The target is a universal stress protein family protein from Modestobacter roseus, possibly a single domain of it.

Target sequence: MPAPSLLRVRRSSPVQPPEAAGPPPPGARRRLLAVVLDETDLDTLLPPAIAAAVLDDRPLTVAVLRPSPGWTIDAALVAALAVESERVTGQLTARAGARVRAAGLEPHVVVHHVRGLRGRRRATALTRALREVARRYDAEPIVRPLP

Starting antibody Fv, numbered sequentially along each chain: VH: EVQLQESGPSLVKPSQTLSLTCSVTGDSITKSPWSWIRKFPGNKLEYMGYIASDGYTEYHPSLKSRISITRDTSKNQYYLQLNSVTTEDTATYYCASTRSGVWGAGTTVTVSS VL: DIVLTQSPATLSVTPGDSVSLSCRASQSINQALHWYQQKSHESPRLLIKYVSKSLSGIPSRFSGSGSGTDFTLSINSVETEDFGMYFCQQMLSEPLTFGGGTKLEIK

In silico complex, binder last:
Amino acid sequence: MPAPSLLRVRRSSPVQPPEAAGPPPPGARRRLLAVVLDETDLDTLLPPAIAAAVLDDRPLTVAVLRPSPGWTIDAALVAALAVESERVTGQLTARAGARVRAAGLEPHVVVHHVRGLRGRRRATALTRALREVARRYDAEPIVRPLP
Amino acid sequence: EVQLQESGPSLVKPSQTLSLTCSVTGDSITKSPWSWIRKFPGNKLEYMGYIASDGYTEYHPSLKSRISITRDTSKNQYYLQLNSVTTEDTATYYCASTRSGVWGAGTTVTVSS
Amino acid sequence: DIVLTQSPATLSVTPGDSVSLSCRASQSINQALHWYQQKSHESPRLLIKYVSKSLSGIPSRFSGSGSGTDFTLSINSVETEDFGMYFCQQMLSEPLTFGGGTKLEIK
Repeated sequence: MPAPSLLRVRRSSPVQPPEAAGPPPPGARRRLLAVVLDETDLDTLLPPAIAAAVLDDRPLTVAVLRPSPGWTIDAALVAALAVESERVTGQLTARAGARVRAAGLEPHVVVHHVRGLRGRRRATALTRALREVARRYDAEPIVRPLP
Repeated sequence: EVQLQESGPSLVKPSQTLSLTCSVTGDSITKSPWSWIRKFPGNKLEYMGYIASDGYTEYHPSLKSRISITRDTSKNQYYLQLNSVTTEDTATYYCASTRSGVWGAGTTVTVSS
Repeated sequence: DIVLTQSPATLSVTPGDSVSLSCRASQSINQALHWYQQKSHESPRLLIKYVSKSLSGIPSRFSGSGSGTDFTLSINSVETEDFGMYFCQQMLSEPLTFGGGTKLEIK
């Protein structure tokens, strides 16, 4: 099962992502990107993205954006919140994978931890994260959470 | 071009295990999801579950404790196993490709003493 | 579970008539709805996926529309080979479910 219960994907570190060497060949179909934050987004944003991918015969990446935890409080409290956050992340990725598979698409679900998702700079953080994920996977964004 | 054919017993006794085979031609079972669907007397359809291209399975929650869908890629076949059947499992069973929308002809299974 | 309610249960028409078959979902399923046809003594086949995408080989007289909770399968100028059962199916979430069907029959 490629959507393992162990999908404890850390924030993508700045390692060597796949590099696009130039424009894709004529006729190549670029990967679609769906960006989701929570279960509501899975129910509202993912279905139209899956439909677009199936109807256009294009591969789909689902990026689950998760807030980075803050470290300004008691270390024990931060650790407990991190455990709960990992449980939620695992649940979101498993559910997204199941829906992608049911539609006959190859599952590709990634997790990125993002600073600022819960602050006044949410719109900026979402836009930056979307650009970073789109570049990393050479993917065309088709759905995203509202800022 | 894709063809599916169910095979297996037409009569099964209560508490036994129902085992069906779907033979697929014209496409590889390693692609697209392959499902089992049943039609009860009265024309009600129930989606029982599927096996995906990567081998992942998903089952109807009411069947989860007693259903298994497996495949043998070398034979281009996939299978339904339903344990502990009762008369309420009497139905016509179809295998189907969700992606191509092609179904097998169906096999009627009666669960009776 | 997402319940799909199809109406009418039976639709009696004369060849050449244009008809609409309704499927209503108990909650929004966006565009995750498929239509199947089952003629007498035949297995079901997929006609339309994701509301409006007809499969290869499906006559152009079949079309689908709708979104959210209300969906329609339209058949323009029904032909004699179109009589049979029509089912909708939702693909939004597990368990995947079917509607109860509409029987299209000759008047």

All structures and binding changes described here are the predictions of a computational model, not experimental observations.

The first candidate carried light-chain Leu96Phe, in CDR-L3, where the leucine had no lasting contact with the target. It was a better predicted binder than the starting design and became the baseline. The phenylalanine rested against target Ala102. An alanine leaves room for a neighbor to approach its helix closely, and the larger ring probably reached a nonpolar surface that leucine had fallen short of.

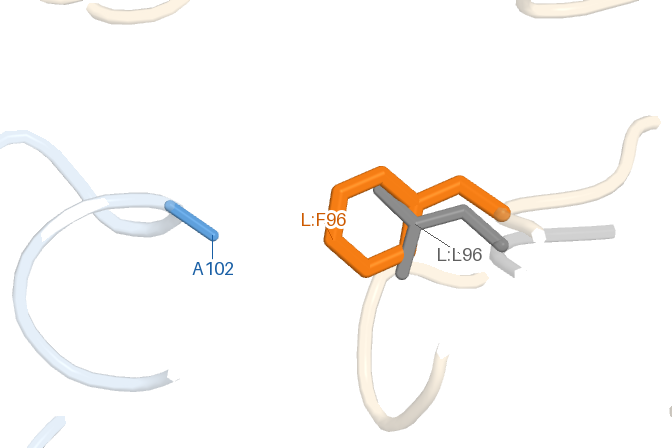
Light-chain Leu96Phe beside target Ala102, with the old side chain in gray, the new one in orange and the target's residues in blue. Each close-up shows one of several predicted models, with close polar atoms joined by dashes; only those that persist from model to model count as bonds in the text.

Heavy-chain Tyr56Val altered a CDR-H2 residue whose ring lay against target Ala98 and Arg101. The change was predicted to weaken binding and was dropped. Valine still met Arg101 but no longer reached Ala98. A short, branched side chain presumably covered less of this helix than the broad face of a tyrosine did.

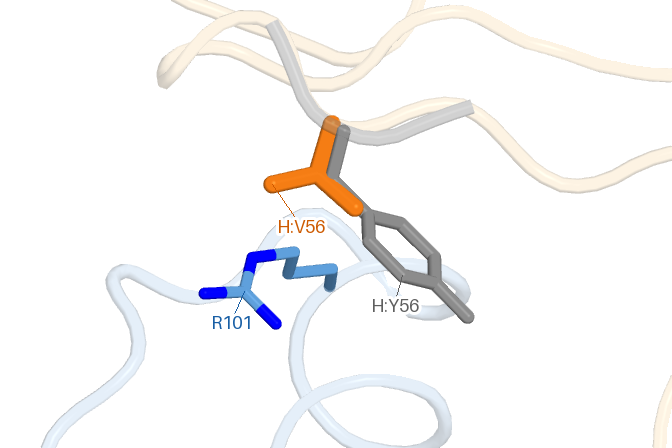
Heavy-chain Tyr56Val with target Arg101, the old binder laid onto the new pose.

Heavy-chain Tyr56Ser replaced the same ring, again from its place against target Ala98 and Arg101. This candidate was a much poorer predicted binder, and the model could not place it on the target with confidence. Serine keeps a hydroxyl but offers almost no nonpolar surface. The order of tyrosine, valine and serine suggested that bulk against the helix was what the position supplied, and the tyrosine stayed.

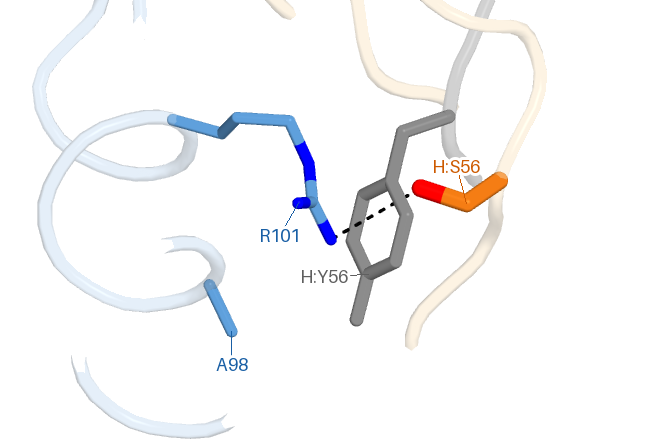
Heavy-chain Tyr56Ser with target Ala98 and Arg101.

In CDR-L1, light-chain Ala32Met lengthened a side chain that had made no consistent contact. It was predicted to strengthen binding and joined Phe96 in the baseline. The methionine settled against target Pro47, and its neighbors gained contacts too: light-chain Asn30 formed a hydrogen bond to the backbone of target Thr44, while light-chain Gln31 met target Pro48 and Ala51. The flexible, nonpolar chain likely filled a gap and helped seat the whole loop along this helix.

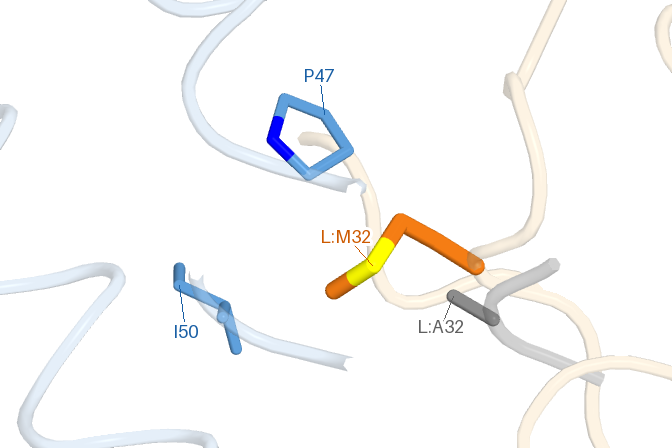
Light-chain Ala32Met with target Pro47 and Ile50.

Light-chain Tyr50Trp enlarged a CDR-L2 residue that lay across target Ala51, Val54 and Leu55. The change was predicted to be strongly deleterious and was discarded. The binder shifted, and tryptophan retained only Val54. Light-chain Asn30 lost both its hydrogen bond and its contact with target Pro47, and light-chain Gln31 left target Pro48. The patch is hydrophobic, but the double ring apparently could not fit it without displacing the adjacent loop.

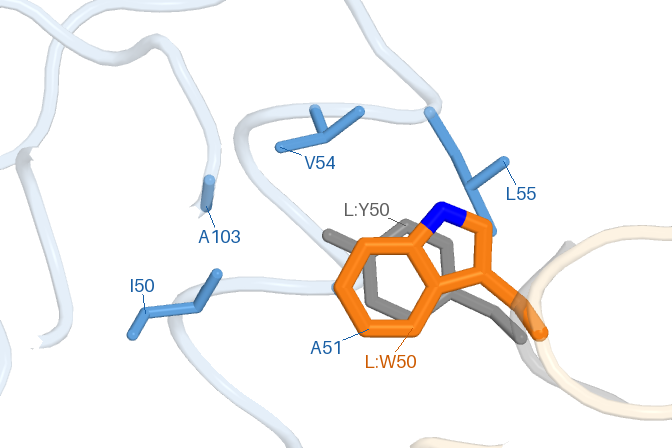
Light-chain Tyr50Trp with target Ile50, Ala51, Val54, Leu55 and Ala103.

Another candidate combined heavy-chain Asp54Trp with light-chain Asn30His + Gln31His + Lys49Glu. Asp54 had lain against target Arg101 and formed a salt bridge with it. Asn30 had bonded to the backbone of target Thr44 and touched Pro47, Gln31 had met target Pro48 and Ala51, and the framework residue Lys49 had rested on target Leu55. The combination was far inferior by the score and was set aside. No reliable pose emerged. Removing the charge opposite Arg101 while remodeling CDR-L1 could have loosened both chains, although no single change could be blamed.

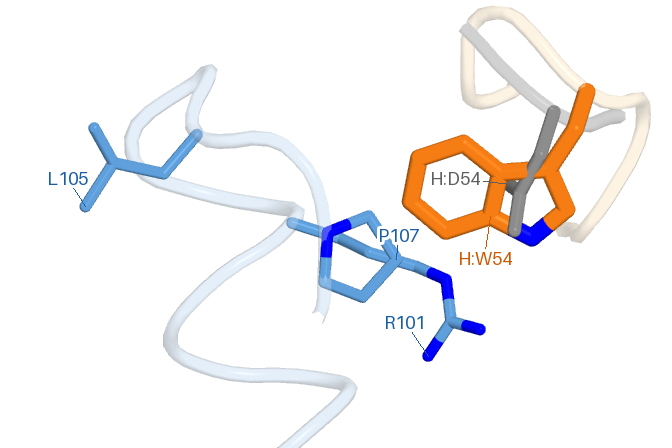
Heavy-chain Asp54Trp with target Arg101, Leu105 and Pro107, the variant laid onto the earlier design's pose.

Heavy-chain Tyr50Asn was tested together with light-chain Asn30Ile + Lys53Tyr + Leu92Glu. In the baseline, heavy-chain Tyr50 bonded to the backbone of target Ala98 and lay against Arg101 and Ala102. On the light chain, Asn30 engaged target Thr44 and Pro47, Lys53 touched target Leu55, and the backbone of Leu92 was hydrogen-bonded to target Arg99. Predicted binding fell sharply, so the baseline stood.

The antibody adopted a different pose, in which heavy-chain Asn50 had no stable partner. Light-chain Ile30 met target Pro141, light-chain Glu92 formed a salt bridge with target Arg144, and light-chain Tyr53 lay on target Pro47, Pro48 and Ala51. These contacts were chemically reasonable, but they seemingly could not make up for the arrangement that was lost.

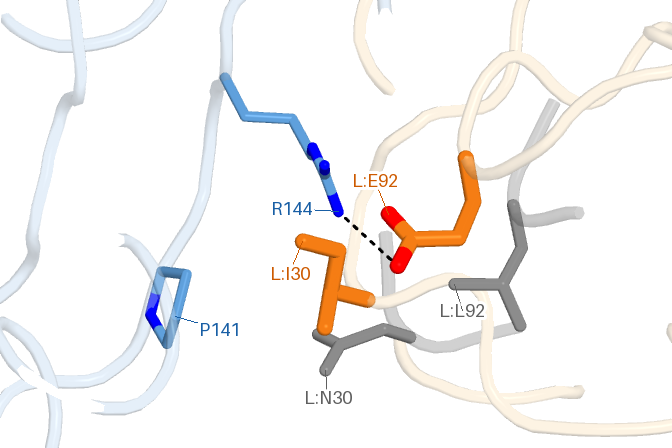
Light-chain Asn30Ile + Leu92Glu with target Pro141 and Arg144, the old binder laid onto the new pose.

Heavy-chain Tyr50Trp + Asp54Leu came with light-chain Lys49Asp + Leu92Ile. The heavy-chain residues had both engaged target Arg101, with Tyr50 also reaching Ala98 and Ala102. Lys49 had touched target Leu55, and Leu92 had made its backbone bond to target Arg99. The result was a far poorer predicted binder, which was not kept. Its position on the target was too uncertain for contacts to be read. Disturbing the ring and the carboxylate around Arg101 was one plausible cause, and placing an acid near Leu55 was another.

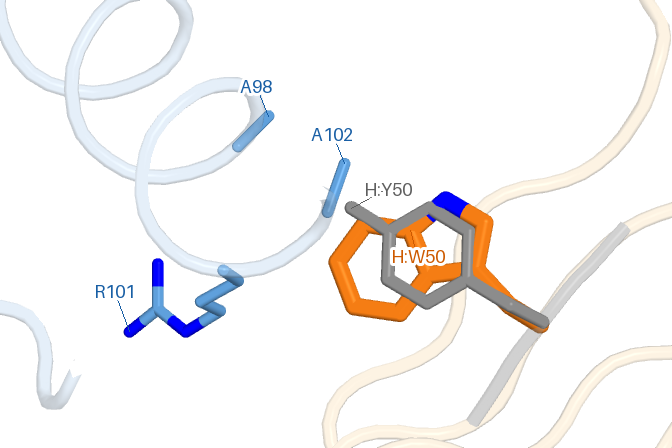
Heavy-chain Tyr50Trp with target Ala98, Arg101 and Ala102, the variant laid onto the earlier design's pose.

Light-chain Met32Leu exchanged the residue resting on target Pro47 for another of similar size and hydrophobicity. It was predicted to weaken binding greatly, and methionine was retained. Leucine still touched Pro47, so the contacts did not explain the loss. Given the result with alanine, the site may need both the reach of methionine and its slender, unbranched shape.

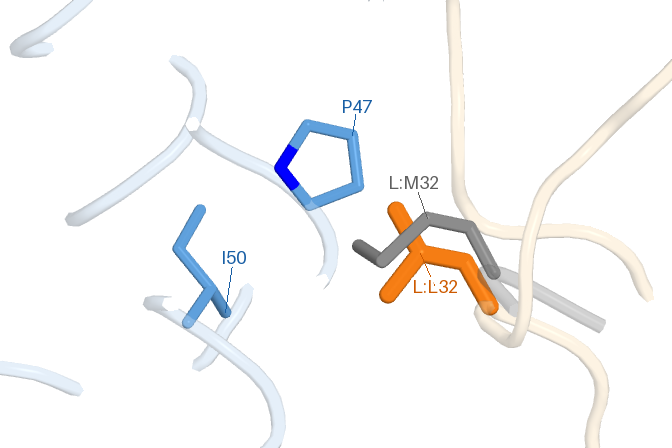
Light-chain Met32Leu with target Pro47 and Ile50.

Heavy-chain Asp54Ser removed the carboxylate that paired with target Arg101, without any accompanying change. The candidate was markedly inferior by the score and went no further. The binder took up another pose, with the serine hydrogen-bonded to the backbone of target Ala103. The salt bridge had probably helped fix the antibody's orientation, a role that a small neutral side chain could not fill. This also fitted the combinations that had replaced Asp54 with tryptophan or leucine.

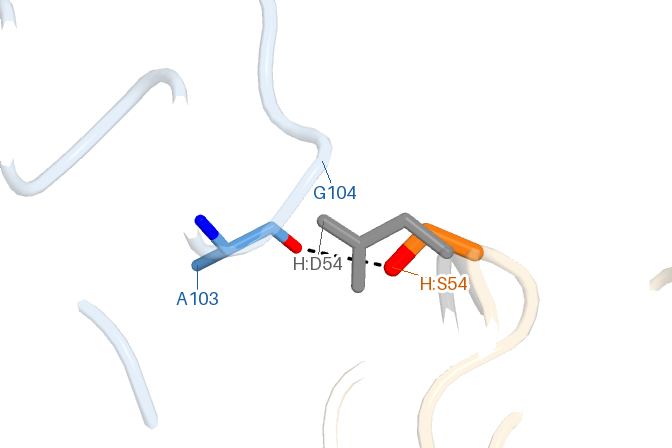
Heavy-chain Asp54Ser with target Ala103 and Gly104, the old binder laid onto the new pose.

Light-chain Leu92Phe put a ring at the CDR-L3 position whose backbone bonded to target Arg99. The change was predicted to be neutral, and the baseline kept its leucine. Phenylalanine preserved the bond and lay against target Asp43, Pro47 and Arg99, while heavy-chain Tyr56 lost touch with target Ala98. The gain on one chain may have been offset by the loss on the other.

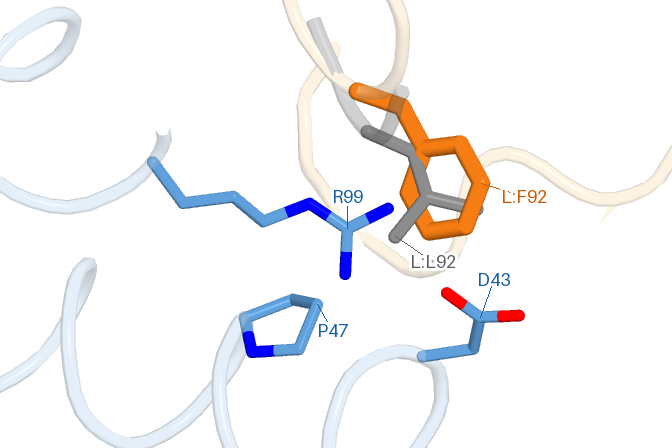
Light-chain Leu92Phe with target Asp43, Pro47 and Arg99.

Light-chain Tyr50Leu substituted an aliphatic side chain for the ring spanning target Ala51, Val54 and Leu55. Predicted binding was much weaker, and the tyrosine remained. The model found no dependable placement for this candidate. Since both the smaller leucine and the larger tryptophan had fared badly, the patch appeared to select for tyrosine's size and flat shape, beyond simple hydrophobicity.

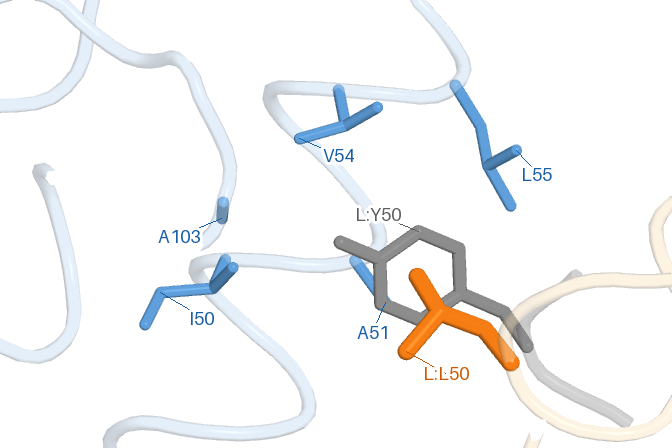
Light-chain Tyr50Leu with target Ile50, Ala51, Val54, Leu55 and Ala103, the variant laid onto the earlier design's pose.

Heavy-chain Tyr50Glu introduced an acid in place of the ring that lay on target Arg101 and Ala102 and bonded to the backbone of Ala98. It proved strongly deleterious in the prediction and was rejected. No trustworthy pose was obtained. Although glutamate can pair with arginine, it would cover the small nonpolar Ala102 poorly, and burying its charge there was probably costly.

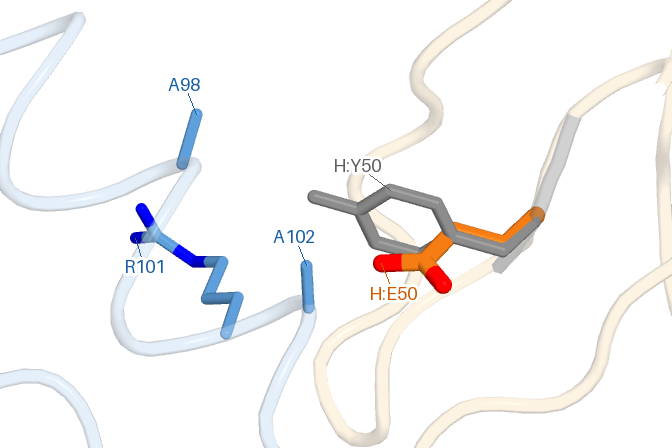
Heavy-chain Tyr50Glu with target Ala98, Arg101 and Ala102, the variant laid onto the earlier design's pose.

Heavy-chain Ser32Asp + Pro33Ala + Thr98Asn was combined with light-chain Leu92Phe. In CDR-H1, Ser32 had no regular partner and Pro33 rested on target Gly104. Thr98, in CDR-H3, only grazed target Ala102, and Leu92 had its backbone bond to target Arg99. This set was predicted to be beneficial, and all four changes entered the baseline.

Heavy-chain Asn98 formed a hydrogen bond to the backbone of target Ala102. Heavy-chain Asp32 brushed target Gly104, and heavy-chain Ala33 lightly touched target Arg101, Ala102 and Gly104. Light-chain Phe92 made the same contacts as it had alone. Elsewhere, heavy-chain Asp54 reached target Pro107, and light-chain Asn30 now bonded to the backbone of target Asp43. Heavy-chain Tyr50 and Tyr56 gave up their interactions with target Ala98, and light-chain Gln31 left target Ala51.

Because Leu92Phe had been neutral by itself, the gain likely required something among the heavy-chain changes. An amide suits the exposed backbone near the end of a helix, but the contribution of Asn98 was never isolated.

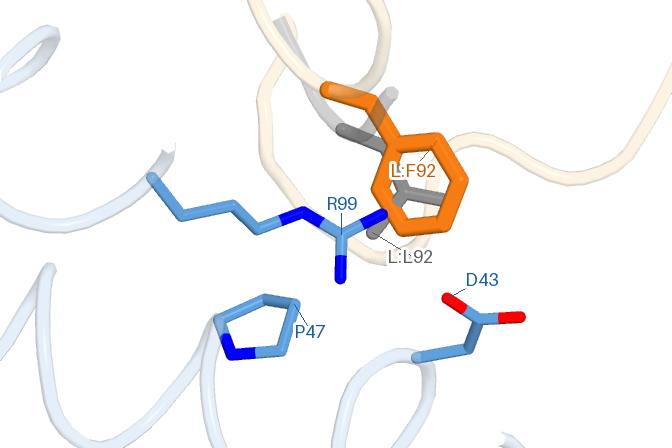
Light-chain Leu92Phe with target Asp43, Pro47 and Arg99.

Light-chain Asn30Leu + Tyr50Asp + Lys53Leu + Met91Leu altered all three light-chain CDRs. Asn30 had bonded to target Asp43 and touched Pro47, Tyr50 had covered target Ala51, Val54 and Leu55, Lys53 had met target Leu55, and Met91 had skimmed target Ala102. The candidate was a poorer predicted binder and was not adopted.

Leu30 lay against target Asp43 and Thr44 without the hydrogen bond. Asp50 scarcely reached target Ala51, Leu53 had no persistent contact, and Leu91 only brushed target Arg99. Light-chain Gln31 also lost target Pro48, and light-chain Phe92 no longer lay against target Pro47 and Arg99. Uncovering the hydrophobic patch plausibly contributed, though the changes could not be separated.

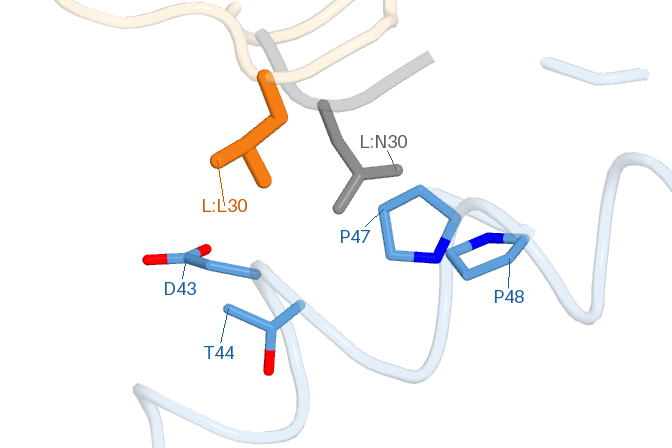
Light-chain Asn30Leu with target Asp43, Thr44, Pro47 and Pro48.

Heavy-chain Tyr50Glu + Ser53Thr was paired with light-chain Gln31Leu + Tyr50Leu. On the heavy chain, Tyr50 had rested on target Arg101 and Ala102, and Ser53 had grazed target Leu105, Glu106 and Pro107. On the light chain, Gln31 had met target Pro48, and Tyr50 had spanned target Ala51, Val54 and Leu55. The set was predicted to weaken binding severely, leaving the baseline unchanged.

In a shifted pose, heavy-chain Glu50 formed a salt bridge with target Arg101, but heavy-chain Asp54 lost its hold on that arginine and on target Pro107. Heavy-chain Thr53 made no lasting contact. Light-chain Leu31 just touched target Ala51, and light-chain Leu50 kept target Ala51 and Val54. The new charge pair apparently just replaced the old one, and each tyrosine replacement had already been damaging alone.

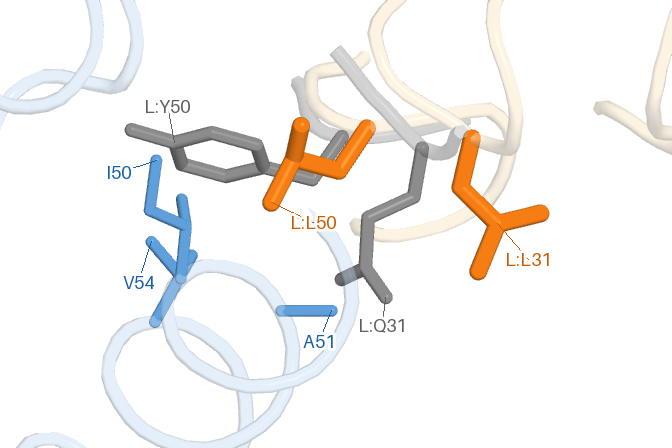
Light-chain Tyr50Leu + Gln31Leu with target Ile50, Ala51 and Val54, the old binder laid onto the new pose.

The best design overall carried heavy-chain Ser32Asp + Pro33Ala + Thr98Asn and light-chain Ala32Met + Leu92Phe + Leu96Phe. It was a far better predicted binder than the starting antibody, with a confidently modeled interface.

Final sequence: VH: EVQLQESGPSLVKPSQTLSLTCSVTGDSITKDAWSWIRKFPGNKLEYMGYIASDGYTEYHPSLKSRISITRDTSKNQYYLQLNSVTTEDTATYYCASNRSGVWGAGTTVTVSS VL: DIVLTQSPATLSVTPGDSVSLSCRASQSINQMLHWYQQKSHESPRLLIKYVSKSLSGIPSRFSGSGSGTDFTLSINSVETEDFGMYFCQQMFSEPFTFGGGTKLEIK

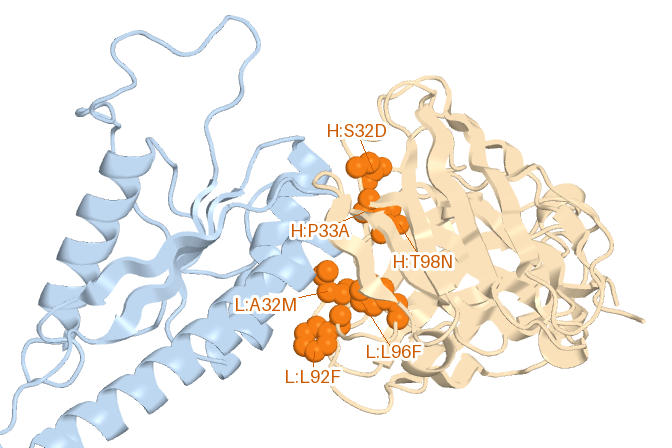
The whole final complex, with the target in pale blue, the binder in pale orange and the side chains that differ from the start as orange spheres.

The predictions favored a binder that engaged two helical stretches of the target at once. Around target Arg101 and Ala102, they favored tyrosines at heavy-chain 50 and 56, a carboxylate at heavy-chain 54 and phenylalanine at light-chain 96. The best design also used heavy-chain Asn98 to bond to the Ala102 backbone, while heavy-chain Arg99 paired with target Asp57 and lay against Gly104, though neither was tested alone.

Along the stretch from target Asp43 to Leu55, the model preferred methionine at light-chain 32 against Pro47 and tyrosine at light-chain 50 across Ala51, Val54 and Leu55. Light-chain Asn30, Gln31 and Lys53 supplied supporting contacts, and light-chain 92 accepted leucine or phenylalanine while keeping its backbone bond to target Arg99.

The predictions argued against replacing any of these tyrosines, removing the acid opposite Arg101, or treating similar hydrophobic side chains as interchangeable. Gains in predicted binding came from extending residues that had made little contact, whereas new salt bridges formed at the expense of the established pose did not pay.